# Recognising a Bacterial Toxin Surface: Nanobody Variants Against RelE

The target is toxin RelE, from bacteria.

Target sequence: MRHCRMIKFMKTKPITVVETSVFTRRADKILGEEGRKAVIDFLANNPLAGDEIPETGGVRKVRISARGKGKSGGARVIYYYLDDDMPLFALLIYGKDEQDDMTAEQKKIVSKLAASIKGSHRRRKVK

Starting nanobody, 113 residues numbered sequentially along the chain: DVQLQASGGGSVQAGGSLRLSCVASQNLPSTITRGWYRQVPGSQRERVALIIRRVANYAGSVEGRFTISRDNAKNSIYLQMNNLKPEDSAVYYCRANKGYDYWGQGTQVTVSS

Every structure here is modelled, and every verdict on binding rests on computed interface scores, not on laboratory measurement.

## Arg54→Gln with Tyr102→Arg

The starting nanobody serves as the first current lead. Two mutations are made together. Arg54, in CDR2, shares a backbone-to-backbone hydrogen bond with the target's Arg67, in a loop, and also lies against that residue. Tyr102, in CDR3, has no lasting contact with the target.

The pair is predicted to be harmless, neither gaining nor losing appreciably, and the current lead stays as it is. Gln54 still rests against Arg67 but no longer shows the backbone hydrogen bond, while Arg102 finds no lasting partner. Nearby, the binder's Ile52 picks up a contact with target Asn45. Arg54 makes no salt bridge in this pose, which may be why losing its charge costs little.

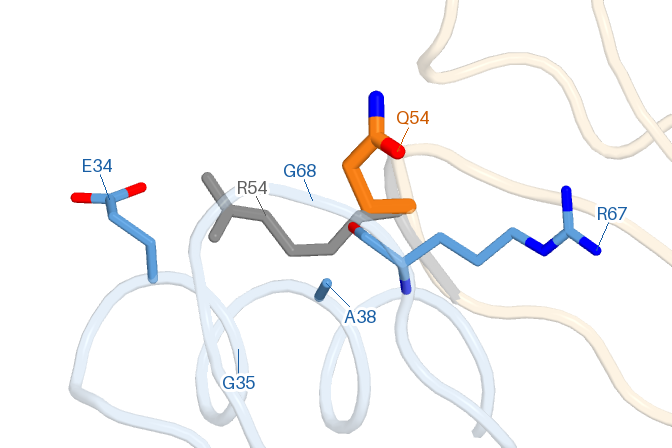
Close-up of Arg54→Gln, with the old side chain in gray, the new one in orange and target residues, including Glu34, Ala38 and Arg67, in blue. Each close-up shows one of several predicted models, with close polar atoms joined by dashes; a bond that most other predictions lack is treated as absent in the text.

## Thr33→Ile with Val55→Pro

This variant also carries two mutations. Thr33, in CDR1, only grazes target residues Asn45 and Asn46. Val55, in CDR2, is more deeply engaged, lying against Ala38, Val39 and Phe42 on a target helix and Ile64 on a strand.

Together the mutations are predicted to be very harmful, and the current lead is kept. The model cannot place this variant with confidence, so its new contacts cannot be read. Proline restricts the backbone, which may disturb CDR2, but the two mutations are not separated here and neither can be blamed alone.

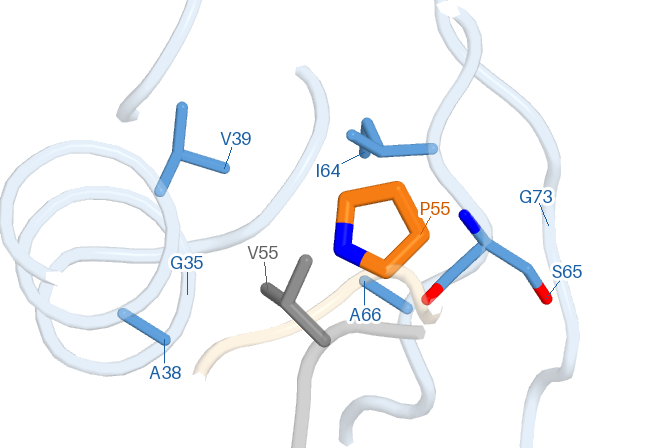
Close-up of Val55→Pro, with the variant laid onto the earlier design's pose, near target residues Ala38, Val39, Ile64 and Ser65.

## Asp101→Gly

Asp101 sits in CDR3. In the current lead it makes no lasting contact with the target, and the mutation to glycine removes its charged side chain entirely.

The variant is predicted to be harmful, so Asp101 remains. Gly101 comes only fleetingly near target Thr12. The contacts do not explain the loss: nothing visible at the interface is given up.

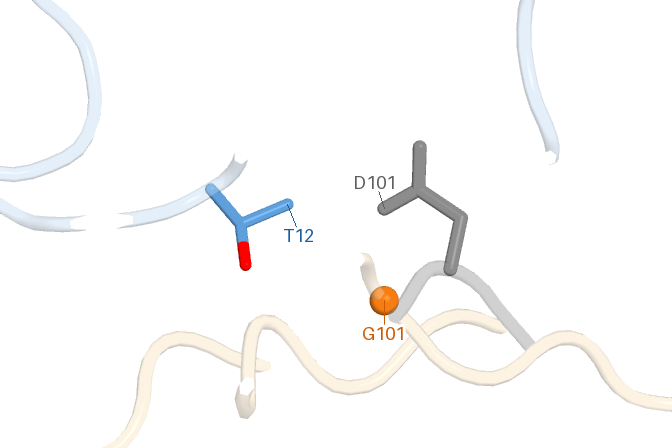
Close-up of Asp101→Gly, with target residue Thr12.

## Leu50→Glu

Leu50, in CDR2, rests against two target residues: Phe42, on a helix, and Asn46, in the loop that follows. The mutation exchanges a greasy side chain for a negatively charged one.

This is predicted to be very harmful, and the current lead does not change. No dependable placement emerges for the variant, so there are no new contacts to interpret. A likely reason is that a charge is poorly suited to a place beside the aromatic ring of Phe42.

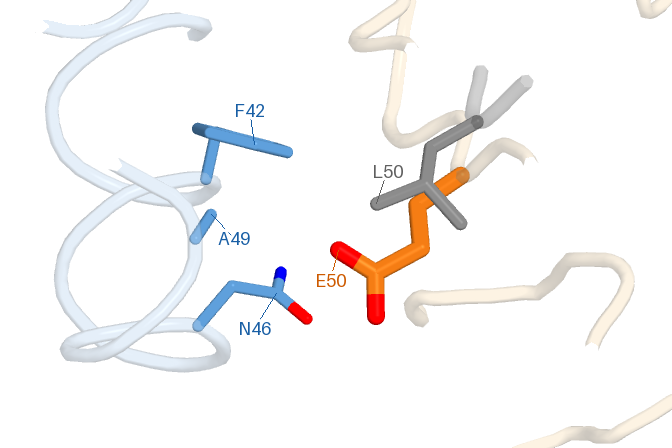
Close-up of Leu50→Glu, with target residues Phe42, Asn46 and Ala49.

## Tyr100→Trp

Tyr100, in CDR3, brushes past target Met10 without settling against it. Tryptophan offers a larger aromatic surface at the same position.

The larger ring is predicted to be harmful, and Tyr100 stays in the current lead. Yet Trp100 makes more contact than its predecessor, lying against Ile7, Lys8 and Phe9 in a target loop. Added contact evidently does not guarantee a better predicted interface, and these contacts do not reveal what is lost.

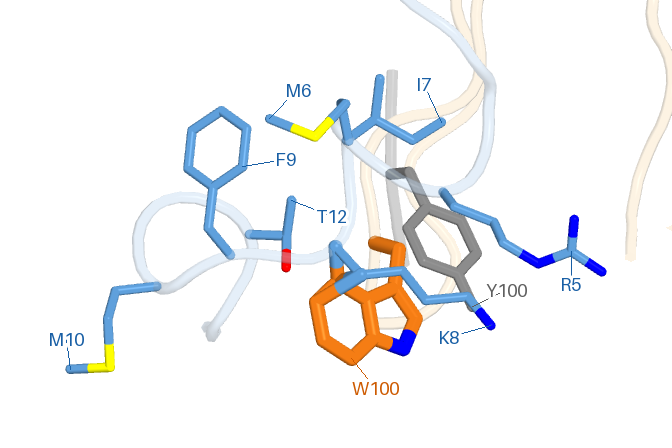
Close-up of Tyr100→Trp, with target residues including Ile7, Lys8, Phe9 and Met10.

## Leu50→Tyr

The same CDR2 leucine, still touching target Phe42 and Asn46, is now replaced by tyrosine, which brings an aromatic ring and a hydroxyl group.

The variant is predicted to be very harmful, leaving Leu50 in place. Its position on the target cannot be modelled reliably. Tyrosine is uncharged, so charge cannot be the problem here; its size is a plausible one, since the ring is bulkier than leucine.

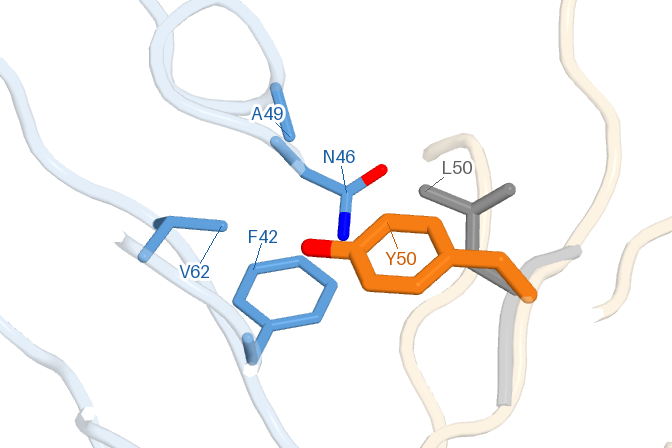
Close-up of Leu50→Tyr, with the variant laid onto the earlier design's pose, near target residues Phe42, Asn46, Ala49 and Val62.

## Arg53→Tyr with Gly99→Met

Arg53, in CDR2, forms a salt bridge with Asp41 on a target helix and also touches Ala38. Gly99, in CDR3, just skims Met10 and Thr12. Both are mutated at once, the first to tyrosine and the second to methionine.

The combination is predicted to be very harmful, and neither mutation is carried forward. The variant has no trustworthy modelled pose. Tyrosine cannot replace the positive charge that faces Asp41, which may contribute, but the added bulk at position 99 could matter too.

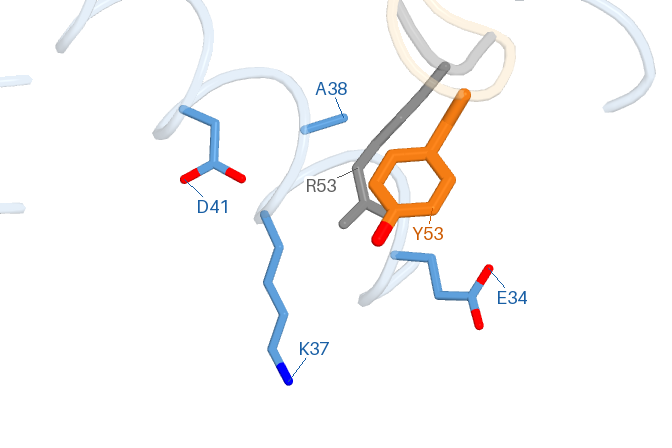
Close-up of Arg53→Tyr, with target residues Glu34, Lys37, Ala38 and Asp41.

## Asn57→Asp

Asn57 lies at the end of the CDR2 contact region. It rests against target Phe42, and its side chain hydrogen-bonds to the backbone of Arg63, on a strand. Aspartate is nearly the same size but carries a negative charge.

The change is predicted to be very harmful, so the current lead keeps Asn57. The model gives no clear view of how the variant would sit. With size almost unchanged, the added charge beside Phe42 is the likeliest cause.

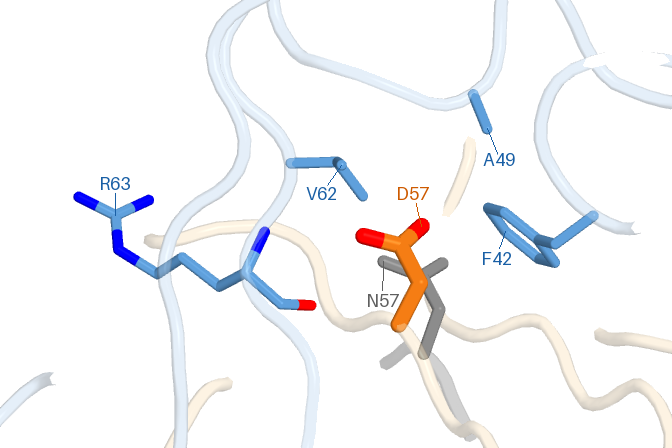
Close-up of Asn57→Asp, with target residues Phe42, Ala49, Val62 and Arg63.

## Leu50→Phe

Leu50 is mutated once more, this time to phenylalanine. The residue being replaced still lies against target Phe42 and Asn46, and the newcomer is hydrophobic as well, but larger and aromatic.

This variant, too, is predicted to be very harmful, and leucine is retained. Its modelled placement is too uncertain to yield contacts. Because phenylalanine preserves the hydrophobic character, the result suggests that greasiness alone is not enough and that a bulky ring fits poorly here.

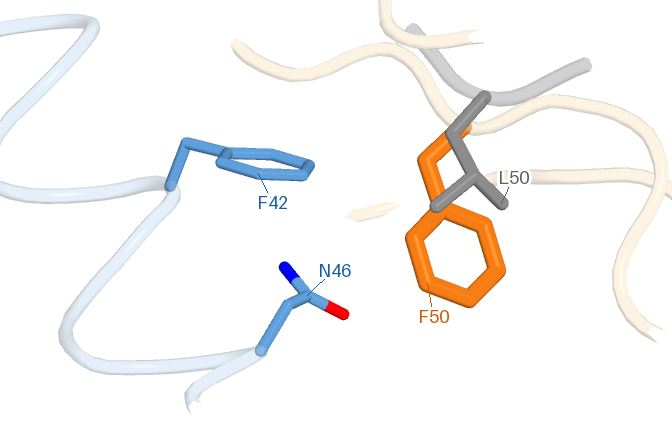
Close-up of Leu50→Phe, with target residues Phe42 and Asn46.

## Arg53→Trp

Here Arg53 is mutated alone. In the current lead it bridges to target Asp41 by charge and touches Ala38; tryptophan is large, aromatic and uncharged.

The mutation is predicted to be very harmful, and Arg53 stays. Once more, the variant cannot be positioned confidently. The loss of a positive charge opposite Asp41 is a reasonable explanation, and this single mutation shows that position 53 can be sensitive without any change at position 99.

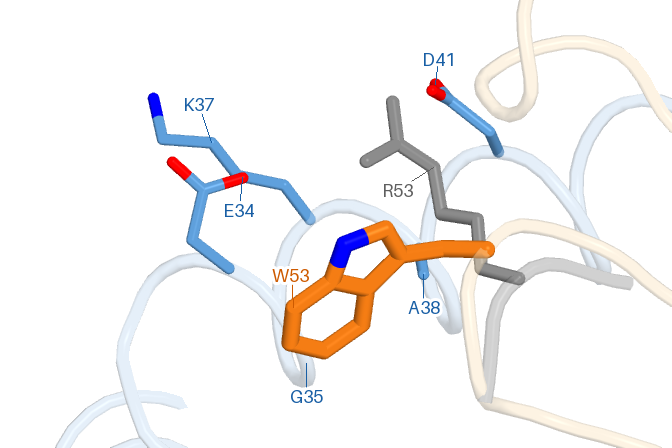
Close-up of Arg53→Trp, with target residues Glu34, Lys37, Ala38 and Asp41.

## Ala56→Lys

Ala56, in CDR2, meets the target through its backbone, which hydrogen-bonds with the backbone of Ser65 on a strand. Lysine puts a long, positively charged side chain on that same backbone.

The mutation is predicted to be helpful, and Lys56 enters the current lead. The backbone hydrogen bond to Ser65 survives, and Ile52 of the binder gains a contact with target Asn45. The lysine side chain itself shows no target contact, so the interface only partly accounts for the improvement.

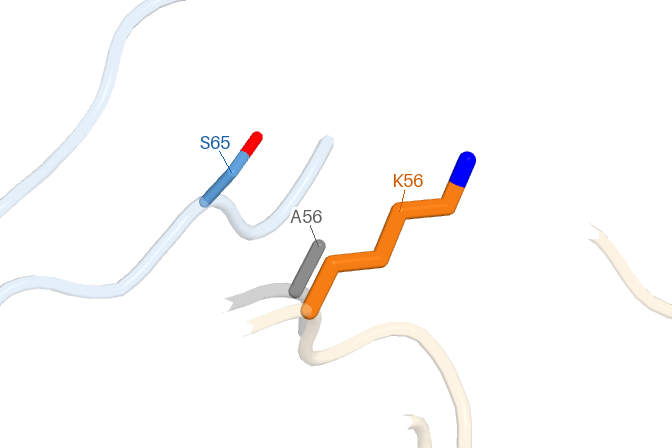
Close-up of Ala56→Lys, with target residue Ser65.

## Ile52→Tyr with Lys98→Pro

Two mutations are added to the lead carrying Lys56. Ile52, in CDR2, lies against Asp41, Phe42 and Asn45 along one target helix. Lys98, in CDR3, has no lasting contact.

Together they are predicted to be helpful, and both are carried forward. Tyr52 keeps all three neighbours and adds hydrogen bonds to Asp41 and Asn45, while Pro98 merely approaches Lys11. The nanobody also shifts on the target: Thr33 now meets Asn46, Arg47 forms a salt bridge with Asp51, and Arg54 touches Ala38. In exchange, Leu50 leaves Phe42 and Asn46, and Arg53 leaves Ala38. Tyrosine's mix of ring and hydroxyl suits this partly polar helix face, though the share due to Pro98 is unknown.

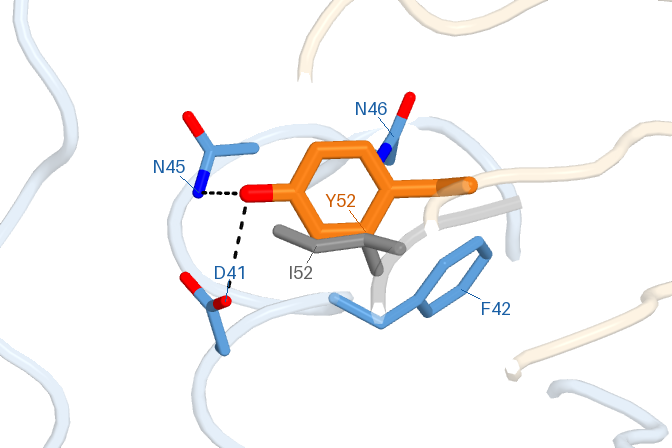
Close-up of Ile52→Tyr, with target residues Asp41, Phe42, Asn45 and Asn46.

## Tyr100→Phe

In the shifted pose, Tyr100 of CDR3 lies against target Phe9. Phenylalanine keeps the ring but removes the hydroxyl group.

The variant is predicted to be harmful, and the current lead retains Tyr100. Phe100 has no lasting target contact, so the touch on Phe9 is gone. Neither phenylalanine nor the earlier tryptophan has tyrosine's hydroxyl, which may therefore matter, although no hydrogen bond from it to the target is seen.

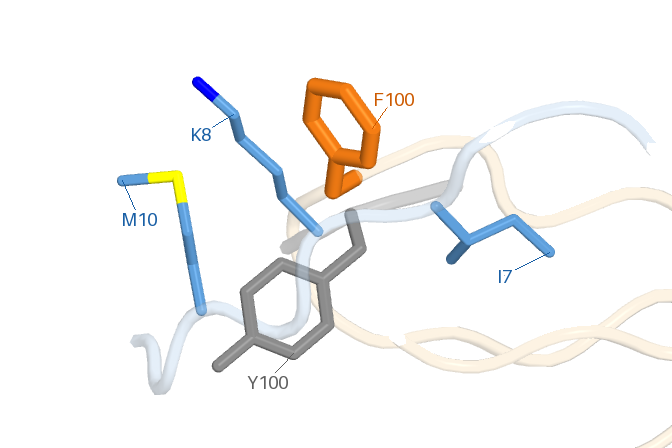
Close-up of Tyr100→Phe, with the old binder laid onto the new pose, near target residues Ile7, Lys8 and Met10.

## Asn57→Ala

Asn57 is revisited in the current lead, where it still touches target Phe42 and hydrogen-bonds through its side chain to the backbone of Arg63. Alanine is smaller and cannot make that side-chain bond.

This mutation is predicted to be helpful, and Ala57 joins the lead. It keeps the contact with Phe42 while giving up the bond to Arg63. The pose shifts again, with Arg47 now hydrogen-bonding to the backbone of Leu48 and touching Ala49, which Leu50 also reaches. A small, uncharged residue seems to suit the space beside Phe42, and the lost hydrogen bond appears dispensable.

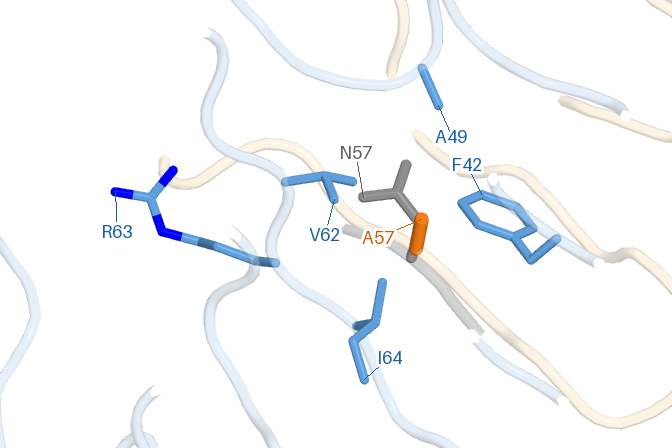
Close-up of Asn57→Ala, with target residues Phe42, Ala49, Val62, Arg63 and Ile64.

## Val55→Trp

Val55, in CDR2, lies against target residues Ala38, Phe42 and Ile64 in the current lead. The mutation swaps this compact hydrophobic side chain for a much larger one.

It is predicted to be very harmful, and Val55 is kept. The model offers no reliable arrangement for the variant. Since tryptophan is also largely hydrophobic, excess size is the more likely difficulty among these close neighbours.

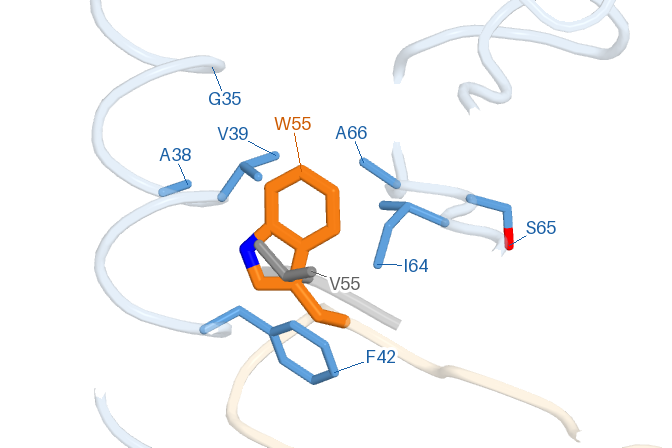
Close-up of Val55→Trp, with target residues including Ala38, Val39, Phe42 and Ile64.

## Tyr102→Trp

Tyr102, near the end of CDR3, now touches target Ile7. Tryptophan replaces one aromatic side chain with a larger one.

The variant is predicted to be harmless, with no real change either way, and the current lead keeps Tyr102. Trp102 has no lasting contact, so the touch on Ile7 disappears at little predicted cost. That contact probably contributes little.

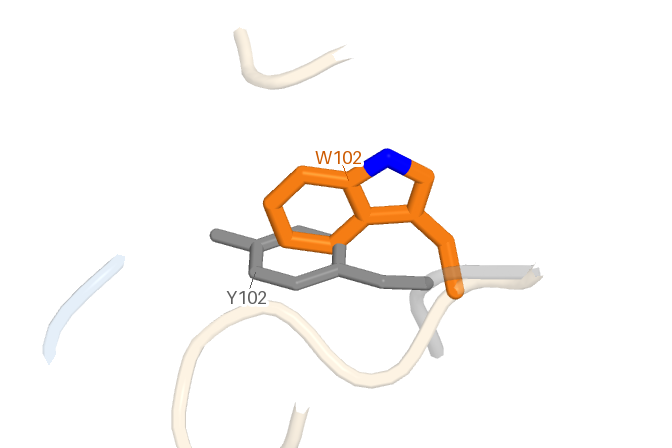
Close-up of Tyr102→Trp, with the old binder laid onto the new pose; no target residue is close enough to be drawn.

## The Final Design

The best design overall is the lead carrying Ile52→Tyr, Ala56→Lys, Asn57→Ala and Lys98→Pro. Its predicted improvement over the starting nanobody is large, and its interface is modelled with confidence.

Final nanobody sequence: DVQLQASGGGSVQAGGSLRLSCVASQNLPSTITRGWYRQVPGSQRERVALIYRRVKAYAGSVEGRFTISRDNAKNSIYLQMNNLKPEDSAVYYCRANPGYDYWGQGTQVTVSS

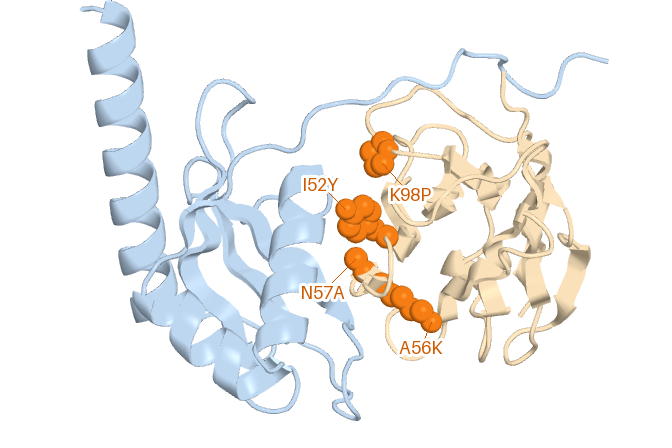
The whole final complex, with the target in pale blue, the binder in pale orange and the side chains that differ from the start as orange spheres.

## What This Target Wants from a Binder

The predictions favor a CDR2-centred interface on the RelE helix that includes Ala38, Asp41, Phe42 and Asn45, supported by the neighbouring strand at Arg63 to Ser65.

Position 52 favors tyrosine, which can touch Phe42 and hydrogen-bond to Asp41 and Asn45, though its benefit is known only alongside Pro98. Position 53 favors arginine: its positive charge answers Asp41, and both uncharged aromatic replacements fare much worse, one of them in a pair. Position 55 favors compact valine. Tryptophan is strongly disfavored there; proline is too, but only in company with Ile33.

Position 50 favors leucine over glutamate, tyrosine or phenylalanine, so both charge and aromatic bulk are best avoided, at least in the starting background where these were tried. Position 57 favors a small, uncharged side chain. Alanine improves the later lead, whereas aspartate badly weakens the original one. Position 56 favors lysine, for reasons the contacts leave open, while its backbone holds Ser65.

Arg54 calls for more caution. Its change to glutamine looks harmless in the starting pose, alongside Arg102, but in the final model arginine forms a salt bridge with Glu34, and its replacement is untested there. Arg47 likewise pairs with Asp51 in the final model, without having been varied.

In CDR3, tyrosine is favored at position 100 over tryptophan or phenylalanine, and aspartate at 101 over glycine. Position 102 looks tolerant. The broader lesson is to match charge to charge at Asp41, keep side chains modest in size around Phe42 unless they also satisfy its polar neighbours, and not to treat extra contact as proof of a better interface.